The target, Ubiquitin-like protein 3: MSSNVPADMINLRLILVSGKTKEFLFSPNDSASDIAKHVYDNWPMDWEEEQVSSPNILRLIYQGRFLHGNVTLGALKLPFGKTTVMHLVARETLPEPNSQGQRNREKTGESNCCVIL

The starting binder, an antibody Fv: VH: DVQLQESGPSLVKPSQTLSLTCSVTGDTRNIFVLSWIRKFPGNRLEYMGYVIFDGETKYNPSLKSRISITRDTSKNQYYLDLNSVTTEDTATYYCANIIYDYWGQGTLVTVSA VL: DIVLTQSPATLSVTPGNSVSLSCRASQSISSDLHWYQQKSHESPRLLIKYASELESGIPSRFSGSGSGTDFTLSINSVETEDFGMYFCQQNYGRNYTFGGGTKLEIK

This is the structural model for those sequences.
């Protein structure tokens, strides 16, 4: 069977800090949070040393930036039928993007991932 | 492509801190993680630790009390500090991205009185 | 830590002959074993990843096999450019380790 990515799907190659890699298929409607949940629920067997306690601490990184949990793959305009590389890490909290207050980061008691601009 | 290059002193005295810089050029968004590895006389390799693009680090437990790996994202530079060195720390030091197989050329650091 | 034991320590070969290098792990590491070559005055170069996956740009005379604890790097028809050090490396555990190396030298 030829390994073509379905024309209406996005293939993500997720790479860990260790270099371990796995590919997953997603729709453009899947958000970063949806992806984290799916990867958590379908955790690869060869990633056992990287196992996490919750999907809520998984963060996706694309082009050197953390993805906000509600960002969809369609919003990133990723190519269908091709593989996109993203990095996956575990983080309880994210570092402040600008600790000097140059950007508005204080939201009313929320804790959110970095915003992709 | 990415290019890595180590820099720093080639001679350090015992009990001092060994400080090295890794300068990164090219497509710096591909770094994700930067590692330090050293090769001792006699060709033994040791993985020292890494830093991720957001500053999180992981260190070889044998070095944990002496090692610090940091970065300056505005300069695309990564730093190794190894405290309280002895002659046993004489080695060639490499910065590397082992995920994508990018290595610096290595720099020999000799620890000698 | 996971100890990787490479054997032999030195392997002398006439160009054109084939060789095999062994790496044994102190515990199962699945297939999380990688092979590097390092020639004199050069940085390490990745040859094989995940026990058997040939890295892009590496000659097909190199191959890897094994899983669990026993791994082999094979070089079919050794060329003069292949002489140097060979290291195995594991990323299965939290602390990555290298084997002690095998020196491949001309007979």

The site centered on target strands carrying hydrophobic Ile15, Ile61 and Val89 alongside His87, with Val17 and Phe66 in adjoining loops. Target Lys20, Glu49 and Arg91 added charge. Binder residues are marked HC (heavy chain) or LC (light chain) and numbered sequentially along each chain. All structures and outcomes here were computed, not measured.

## Mutant 1: HC 33 and 100

Leucine went in place of HC Val33, which touched target Val17, and aspartate in place of HC Tyr100, which met target Ile15 and hydrogen-bonded to His87. In silico, affinity declined sharply relative to the starting design. No reliable pose emerged, though losing the aromatic ring was a plausible cause.

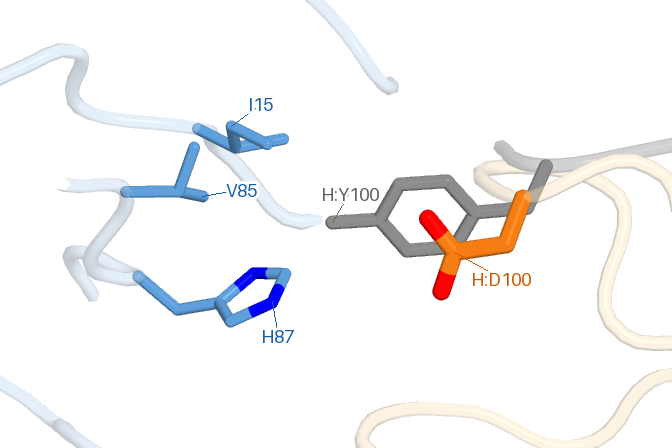
Aspartate (orange) in place of HC Tyr100 (gray), with target Ile15, Val85 and His87 in blue. Only one of the repeated predictions is pictured each time, with dashes for its possible hydrogen bonds; the text counts only contacts that most of the models share.

## Mutant 2: HC 53 and LC 32

This mutant had tyrosine in place of HC Phe53, which lay against target Ile61, Gly64 and Phe66, and glycine in place of LC Asp32, which salt-bridged to target Lys20. The pair was predicted to weaken binding. The binder shifted, the tyrosine missed Gly64 and the salt bridge disappeared. Either loss could have mattered.

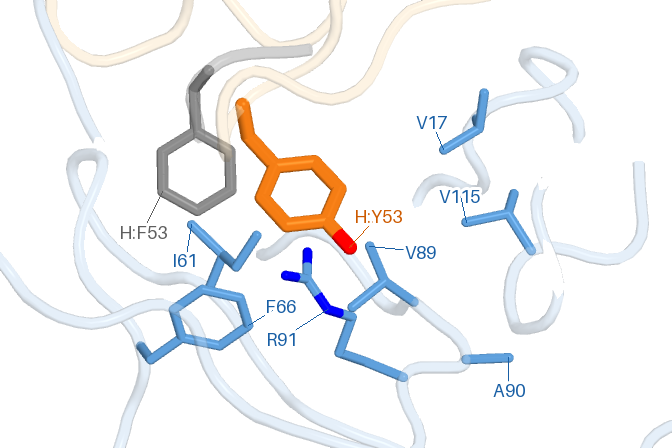
Tyrosine in place of HC Phe53, near target Ile61, Phe66 and Val89.

## Mutant 3: HC 52 and 57

Leucine went in place of HC Ile52, which touched target Val17, and histidine in place of HC Thr57, which had no steady contact. Bearing both, the binder was predicted to bind more strongly, and became the current lead. Leucine still met Val17, histidine found no lasting partner, and HC Phe32 lost target Leu16. These contacts did not explain the gain.

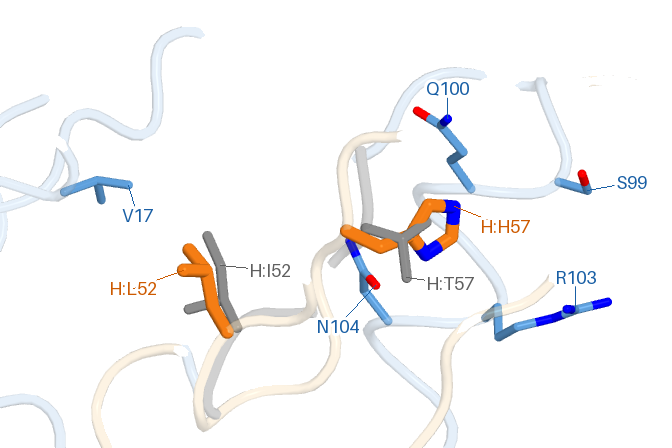
Leucine and histidine in place of HC Ile52 and Thr57, with target Val17, Gln100 and Arg103.

## Mutant 4: HC 53 and 54

Isoleucine went in place of HC Phe53 and glutamate in place of HC Asp54. Both originals touched target Phe66, and the aspartate salt-bridged to target Arg91. With these mutations, the modelled binder appeared to bind far less tightly than the current lead. In a shifted pose, isoleucine only grazed target Gly64, glutamate kept Phe66 but lost the bridge, and HC Leu52 left target Val17. Preserving hydrophobicity and charge apparently could not make up for altered shape.

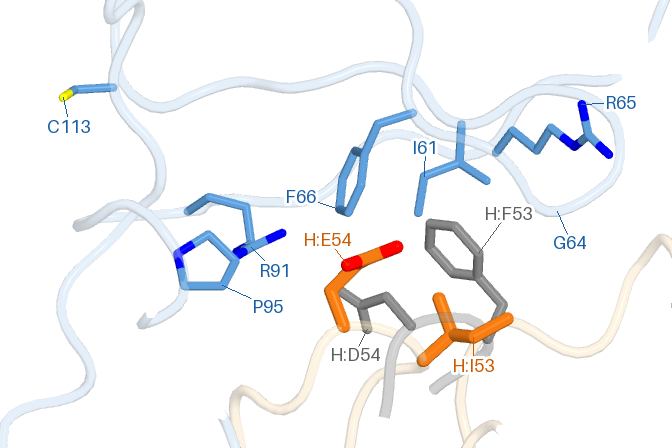
Isoleucine and glutamate in place of HC Phe53 and Asp54, near target Gly64, Phe66 and Arg91.

## Mutant 5: LC 93

Arginine went in place of LC Gly93, which had no stable target contact. In silico, affinity improved over the current lead, and the mutation was kept. The arginine made no steady contact either, but the pose moved and LC Arg94 reached target Val17, suggesting an indirect effect through loop shape.

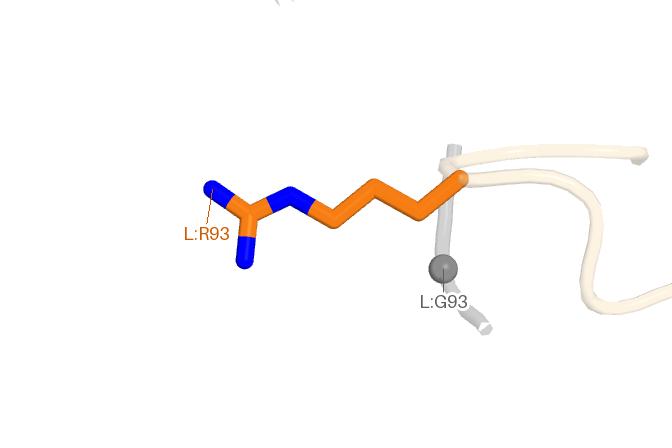
Arginine in place of LC Gly93, with no target residue close enough to show.

## Mutant 6: HC 52 and 99

Histidine went in place of HC Leu52, beside target Val17, and tyrosine in place of HC Ile99, which touched target Ile15, Val17 and Gly19. These mutations were predicted to weaken binding greatly. The complex could not be placed reliably, but more polar rings may have fitted poorly around Val17.

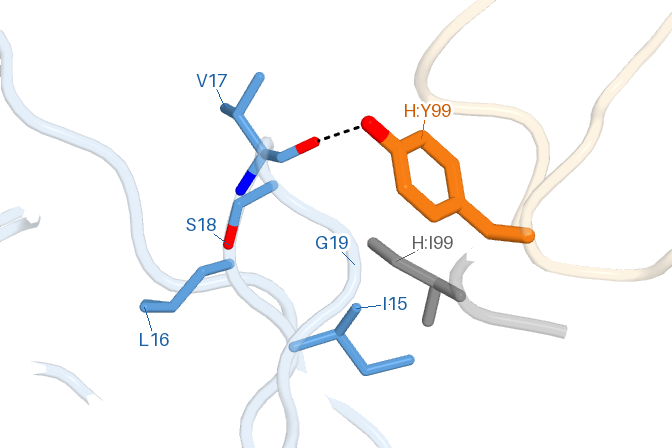
Tyrosine in place of HC Ile99, beside target Ile15 through Gly19.

## Mutant 7: HC 54

Glutamine went in place of HC Asp54, the partner of target Phe66 and Arg91. Bearing this mutation alone, the binder was predicted to bind much less strongly. Its pose was uncertain, but a neutral amide cannot form a salt bridge, making the lost pairing with Arg91 a likely contributor.

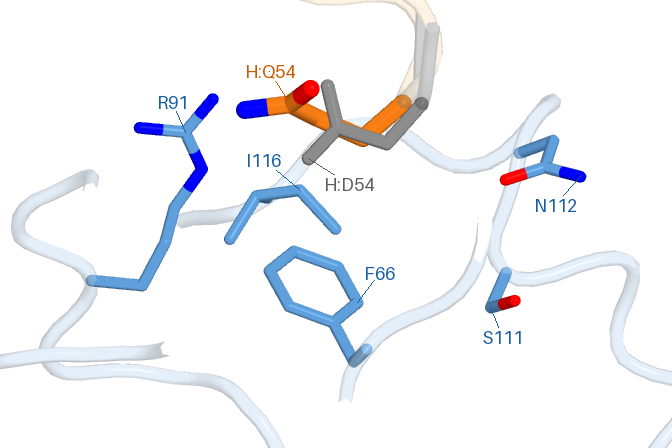
Glutamine in place of HC Asp54, overlaid on the earlier pose near target Phe66 and Arg91.

## Mutant 8: HC 29 and 55

Serine went in place of HC Arg29, which hydrogen-bonded to target Gln63 and, backbone to backbone, Gly64. Arginine went in place of HC Gly55, which had no steady partner. With both, the modelled binder appeared to bind less tightly. Serine only brushed Gln63 and the new arginine only skimmed target Gln100, probably a poor exchange for the hydrogen bonds.

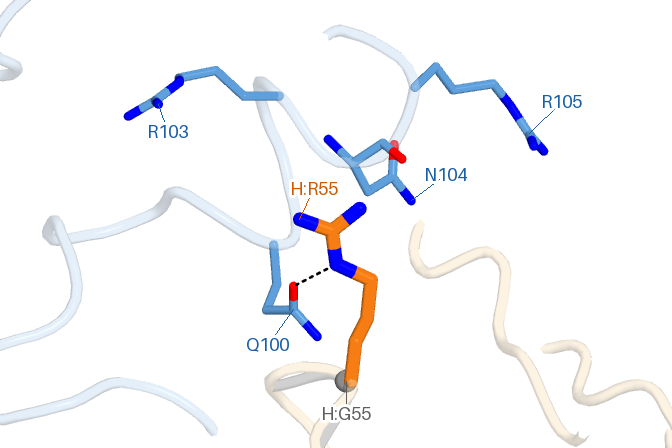
Arginine in place of HC Gly55, near target Gln100, Arg103 and Arg105.

## Mutant 9: HC 53 and 54

Asparagine went in place of HC Phe53, a neighbor of target Phe66, and arginine in place of HC Asp54, opposite target Arg91. In silico, affinity fell far below the current lead's. There was no dependable pose to inspect, but losing a hydrophobic ring and bringing like charges together could both have hurt.

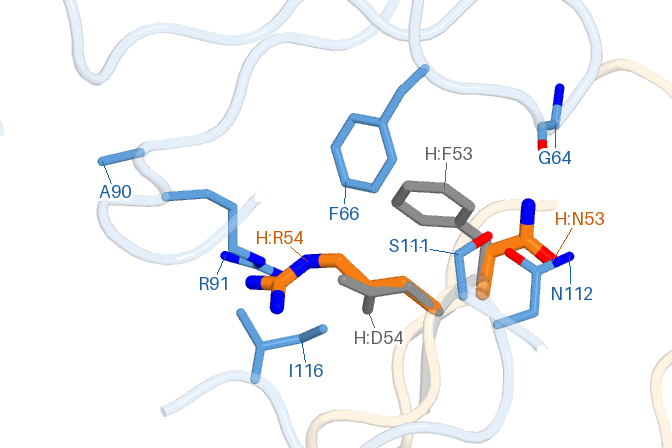
Asparagine and arginine in place of HC Phe53 and Asp54, overlaid on the earlier pose near target Phe66 and Arg91.

## Mutant 10: HC 53 and LC 30

This mutant had leucine in place of HC Phe53, over target Ile61, Gly64 and Phe66, and isoleucine in place of LC Ser30, which lacked a steady contact. The pair was predicted to weaken binding severely. Leucine kept those neighbors and isoleucine gained none. Elsewhere, HC Arg29 lost its hydrogen bond to target Gln63 and LC Arg94 left target Val17, so the cost may have been indirect.

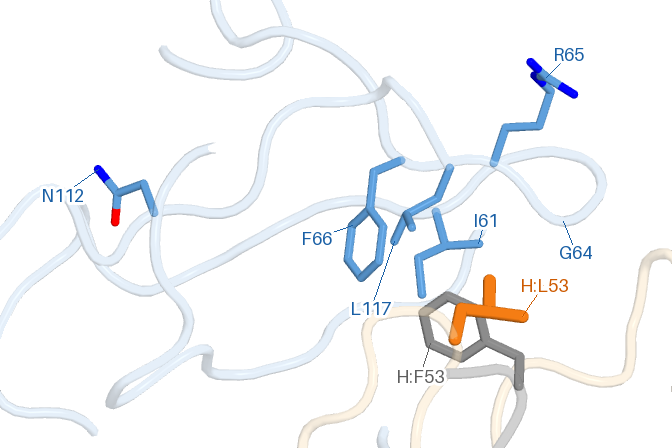
Leucine in place of HC Phe53, near target Ile61, Gly64 and Phe66.

## Mutant 11: HC 53 and 55

Arginine went in place of HC Phe53, on the target's Ile61 and Phe66 patch, and serine in place of HC Gly55, which held no steady contact. Bearing these, the binder was expected to bind far less strongly. The pose was unresolved, though a charged side chain probably suited that hydrophobic patch poorly.

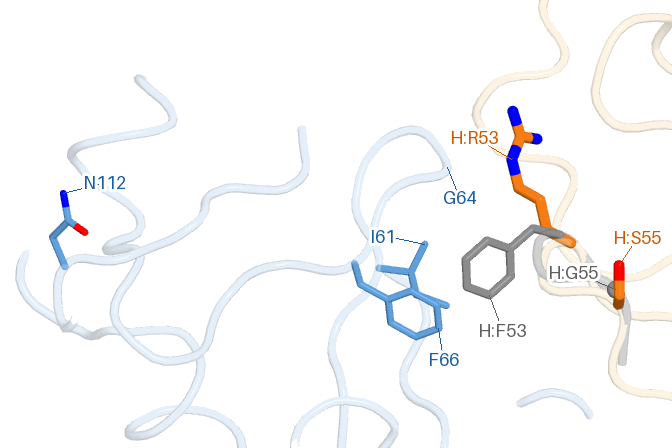
Arginine and serine in place of HC Phe53 and Gly55, near target Ile61, Gly64 and Phe66.

## Mutant 12: HC 56 and LC 96

Leucine went in place of HC Glu56, which salt-bridged to target Arg91, and tryptophan in place of LC Tyr96, which grazed target Val17 and Ser18. With both, the modelled binder appeared to bind less tightly. Tryptophan settled against Val17 and Ser18, but leucine touched Arg91 without pairing its charge, the pose moved and LC Arg94 lost Val17. Those losses may have outweighed the fuller packing.

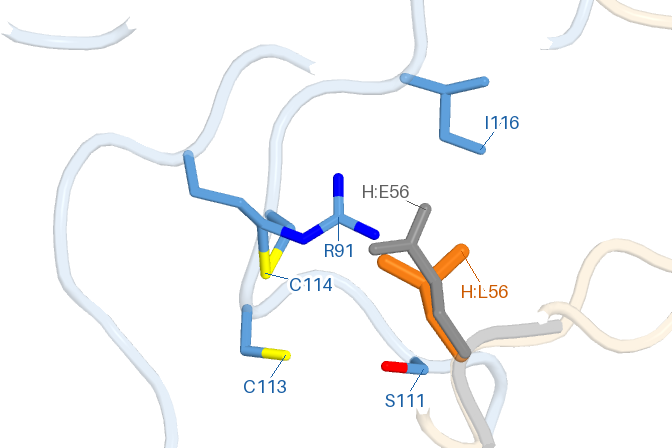
Leucine in place of HC Glu56, near target Arg91.

## Mutant 13: HC 53 and LC 32

Isoleucine went in place of HC Phe53, by target Ile61, Gly64 and Phe66, and tyrosine in place of LC Asp32, which paired with target Lys20 but sat near the like-charged Glu49. In silico, affinity declined relative to the current lead. In the shifted pose, tyrosine touched target Lys20 and Glu49 and hydrogen-bonded to Glu50. However, the new isoleucine missed Phe66 and HC Ile99 lost target Ile15, perhaps the greater cost.

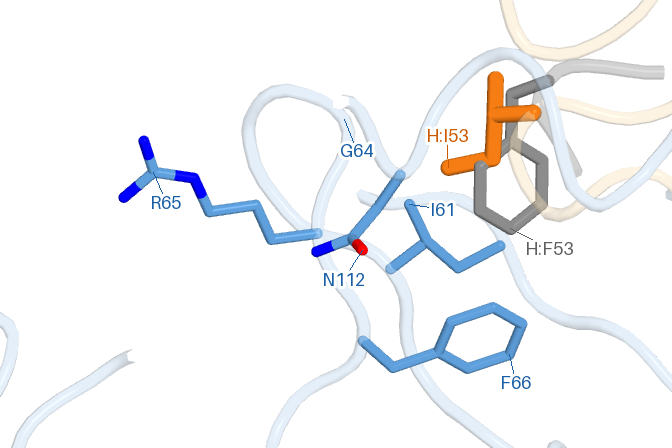
Isoleucine in place of HC Phe53, near target Ile61, Gly64 and Phe66.

## Mutant 14: HC 53

Here the only mutation was leucine in place of HC Phe53, the ring against target Ile61, Gly64 and Phe66. It was predicted to weaken binding. Leucine reached the same residues, but the binder moved: HC Tyr100 lost target Ile15, LC Tyr50 its hydrogen bond to the target Ser18 backbone, and LC Arg94 target Val17. The ring may have helped position the whole binder.

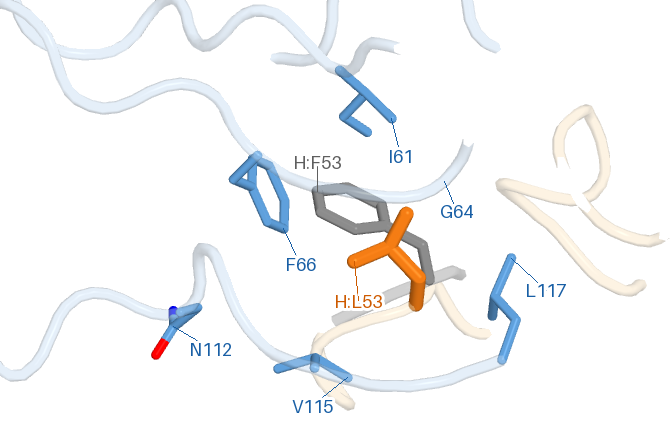
Leucine in place of HC Phe53, with target Ile61, Gly64 and Phe66.

## Mutant 15: HC 100

Tryptophan went in place of HC Tyr100, which rested against target Ile15 and His87 and hydrogen-bonded to the latter. With tryptophan, the modelled binder appeared to bind far less tightly. The new ring kept Ile15 but lost His87, and as the pose shifted HC Ile99 left target Ile15 and Val17. Tyrosine's size and hydroxyl probably both mattered.

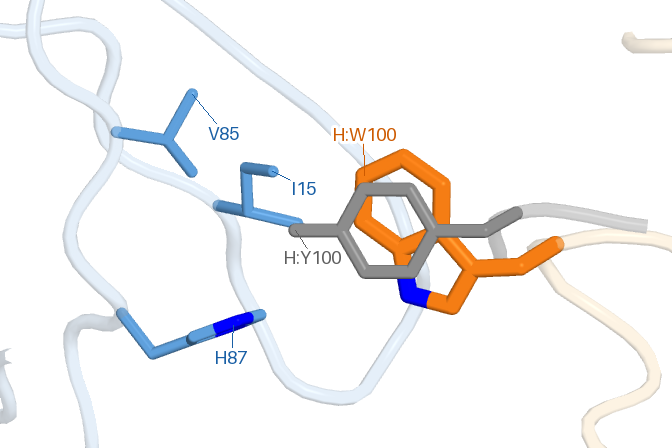
Tryptophan in place of HC Tyr100, near target Ile15, Val85 and His87.

## Mutant 16: LC 32 and 96

Phenylalanine went in place of LC Asp32, which bridged to target Lys20 near Glu49, and tryptophan in place of LC Tyr96, which lightly touched target Val17 and Ser18. Bearing both, the binder was predicted to bind more strongly, and became the current lead.

Phenylalanine lay against target Lys20 and Asp46, and tryptophan against Val17 and Ser18. The pose shifted, adding hydrogen bonds from LC Ser30 to Asp46 and from the LC Tyr92 backbone to Lys20, while HC Arg29 lost target Gln63 and Gly64. Fuller packing and less repulsion near Glu49 may have helped, but neither mutation was tested alone.

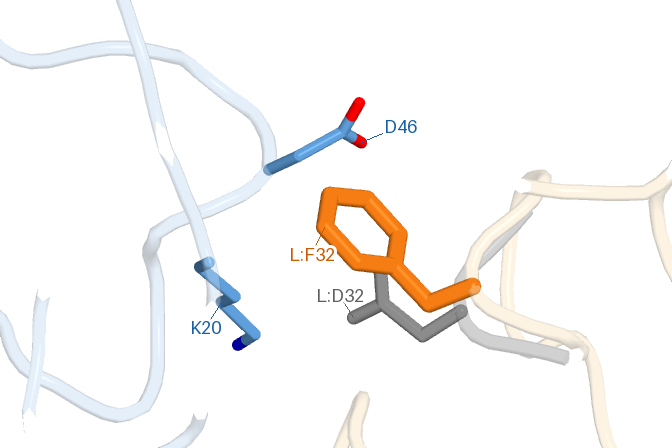
Phenylalanine in place of LC Asp32, near target Lys20 and Asp46.

## The resulting design

Mutant 16 was the best overall, with predicted binding far better than the start's. It carried HC Leu52 and His57, and LC Phe32, Arg93 and Trp96.

Its sequence: VH: DVQLQESGPSLVKPSQTLSLTCSVTGDTRNIFVLSWIRKFPGNRLEYMGYVLFDGEHKYNPSLKSRISITRDTSKNQYYLDLNSVTTEDTATYYCANIIYDYWGQGTLVTVSA VL: DIVLTQSPATLSVTPGNSVSLSCRASQSISSFLHWYQQKSHESPRLLIKYASELESGIPSRFSGSGSGTDFTLSINSVETEDFGMYFCQQNYRRNWTFGGGTKLEIK

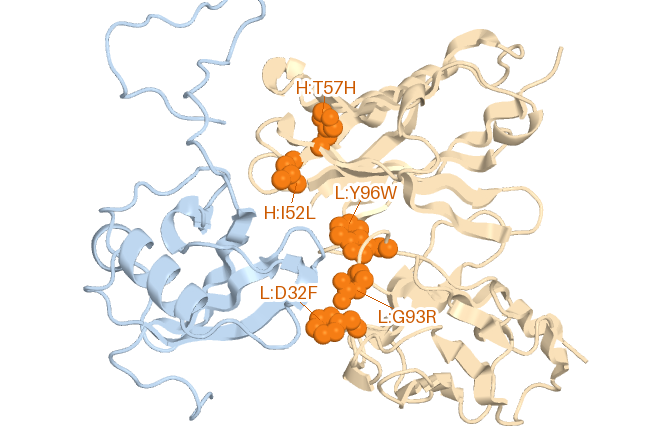
The final complex, with the target pale blue, the binder pale orange and the mutated side chains as orange spheres.

## What this target wants

The predictions favored hydrophobic cover for target Ile15, Val17, Ile61 and Val89, supplied by HC Phe32, Leu52 and Ile99. Single mutations gave the clearest support for three further choices: phenylalanine at HC 53 against target Ile61 and Phe66, aspartate at HC 54 pairing with target Arg91, and tyrosine at HC 100 hydrogen-bonding to target His87.

On the light chain, they favored arginine at LC 93, and phenylalanine at LC 32 together with tryptophan at LC 96, covering target Lys20, Asp46, Val17 and Ser18.

They argued against replacing HC Phe53, Asp54 or Tyr100, even with similar side chains. Paired mutations also suggested, less firmly, avoiding polar rings at HC 52 and 99 and keeping the acidic HC Glu56 near target Arg91.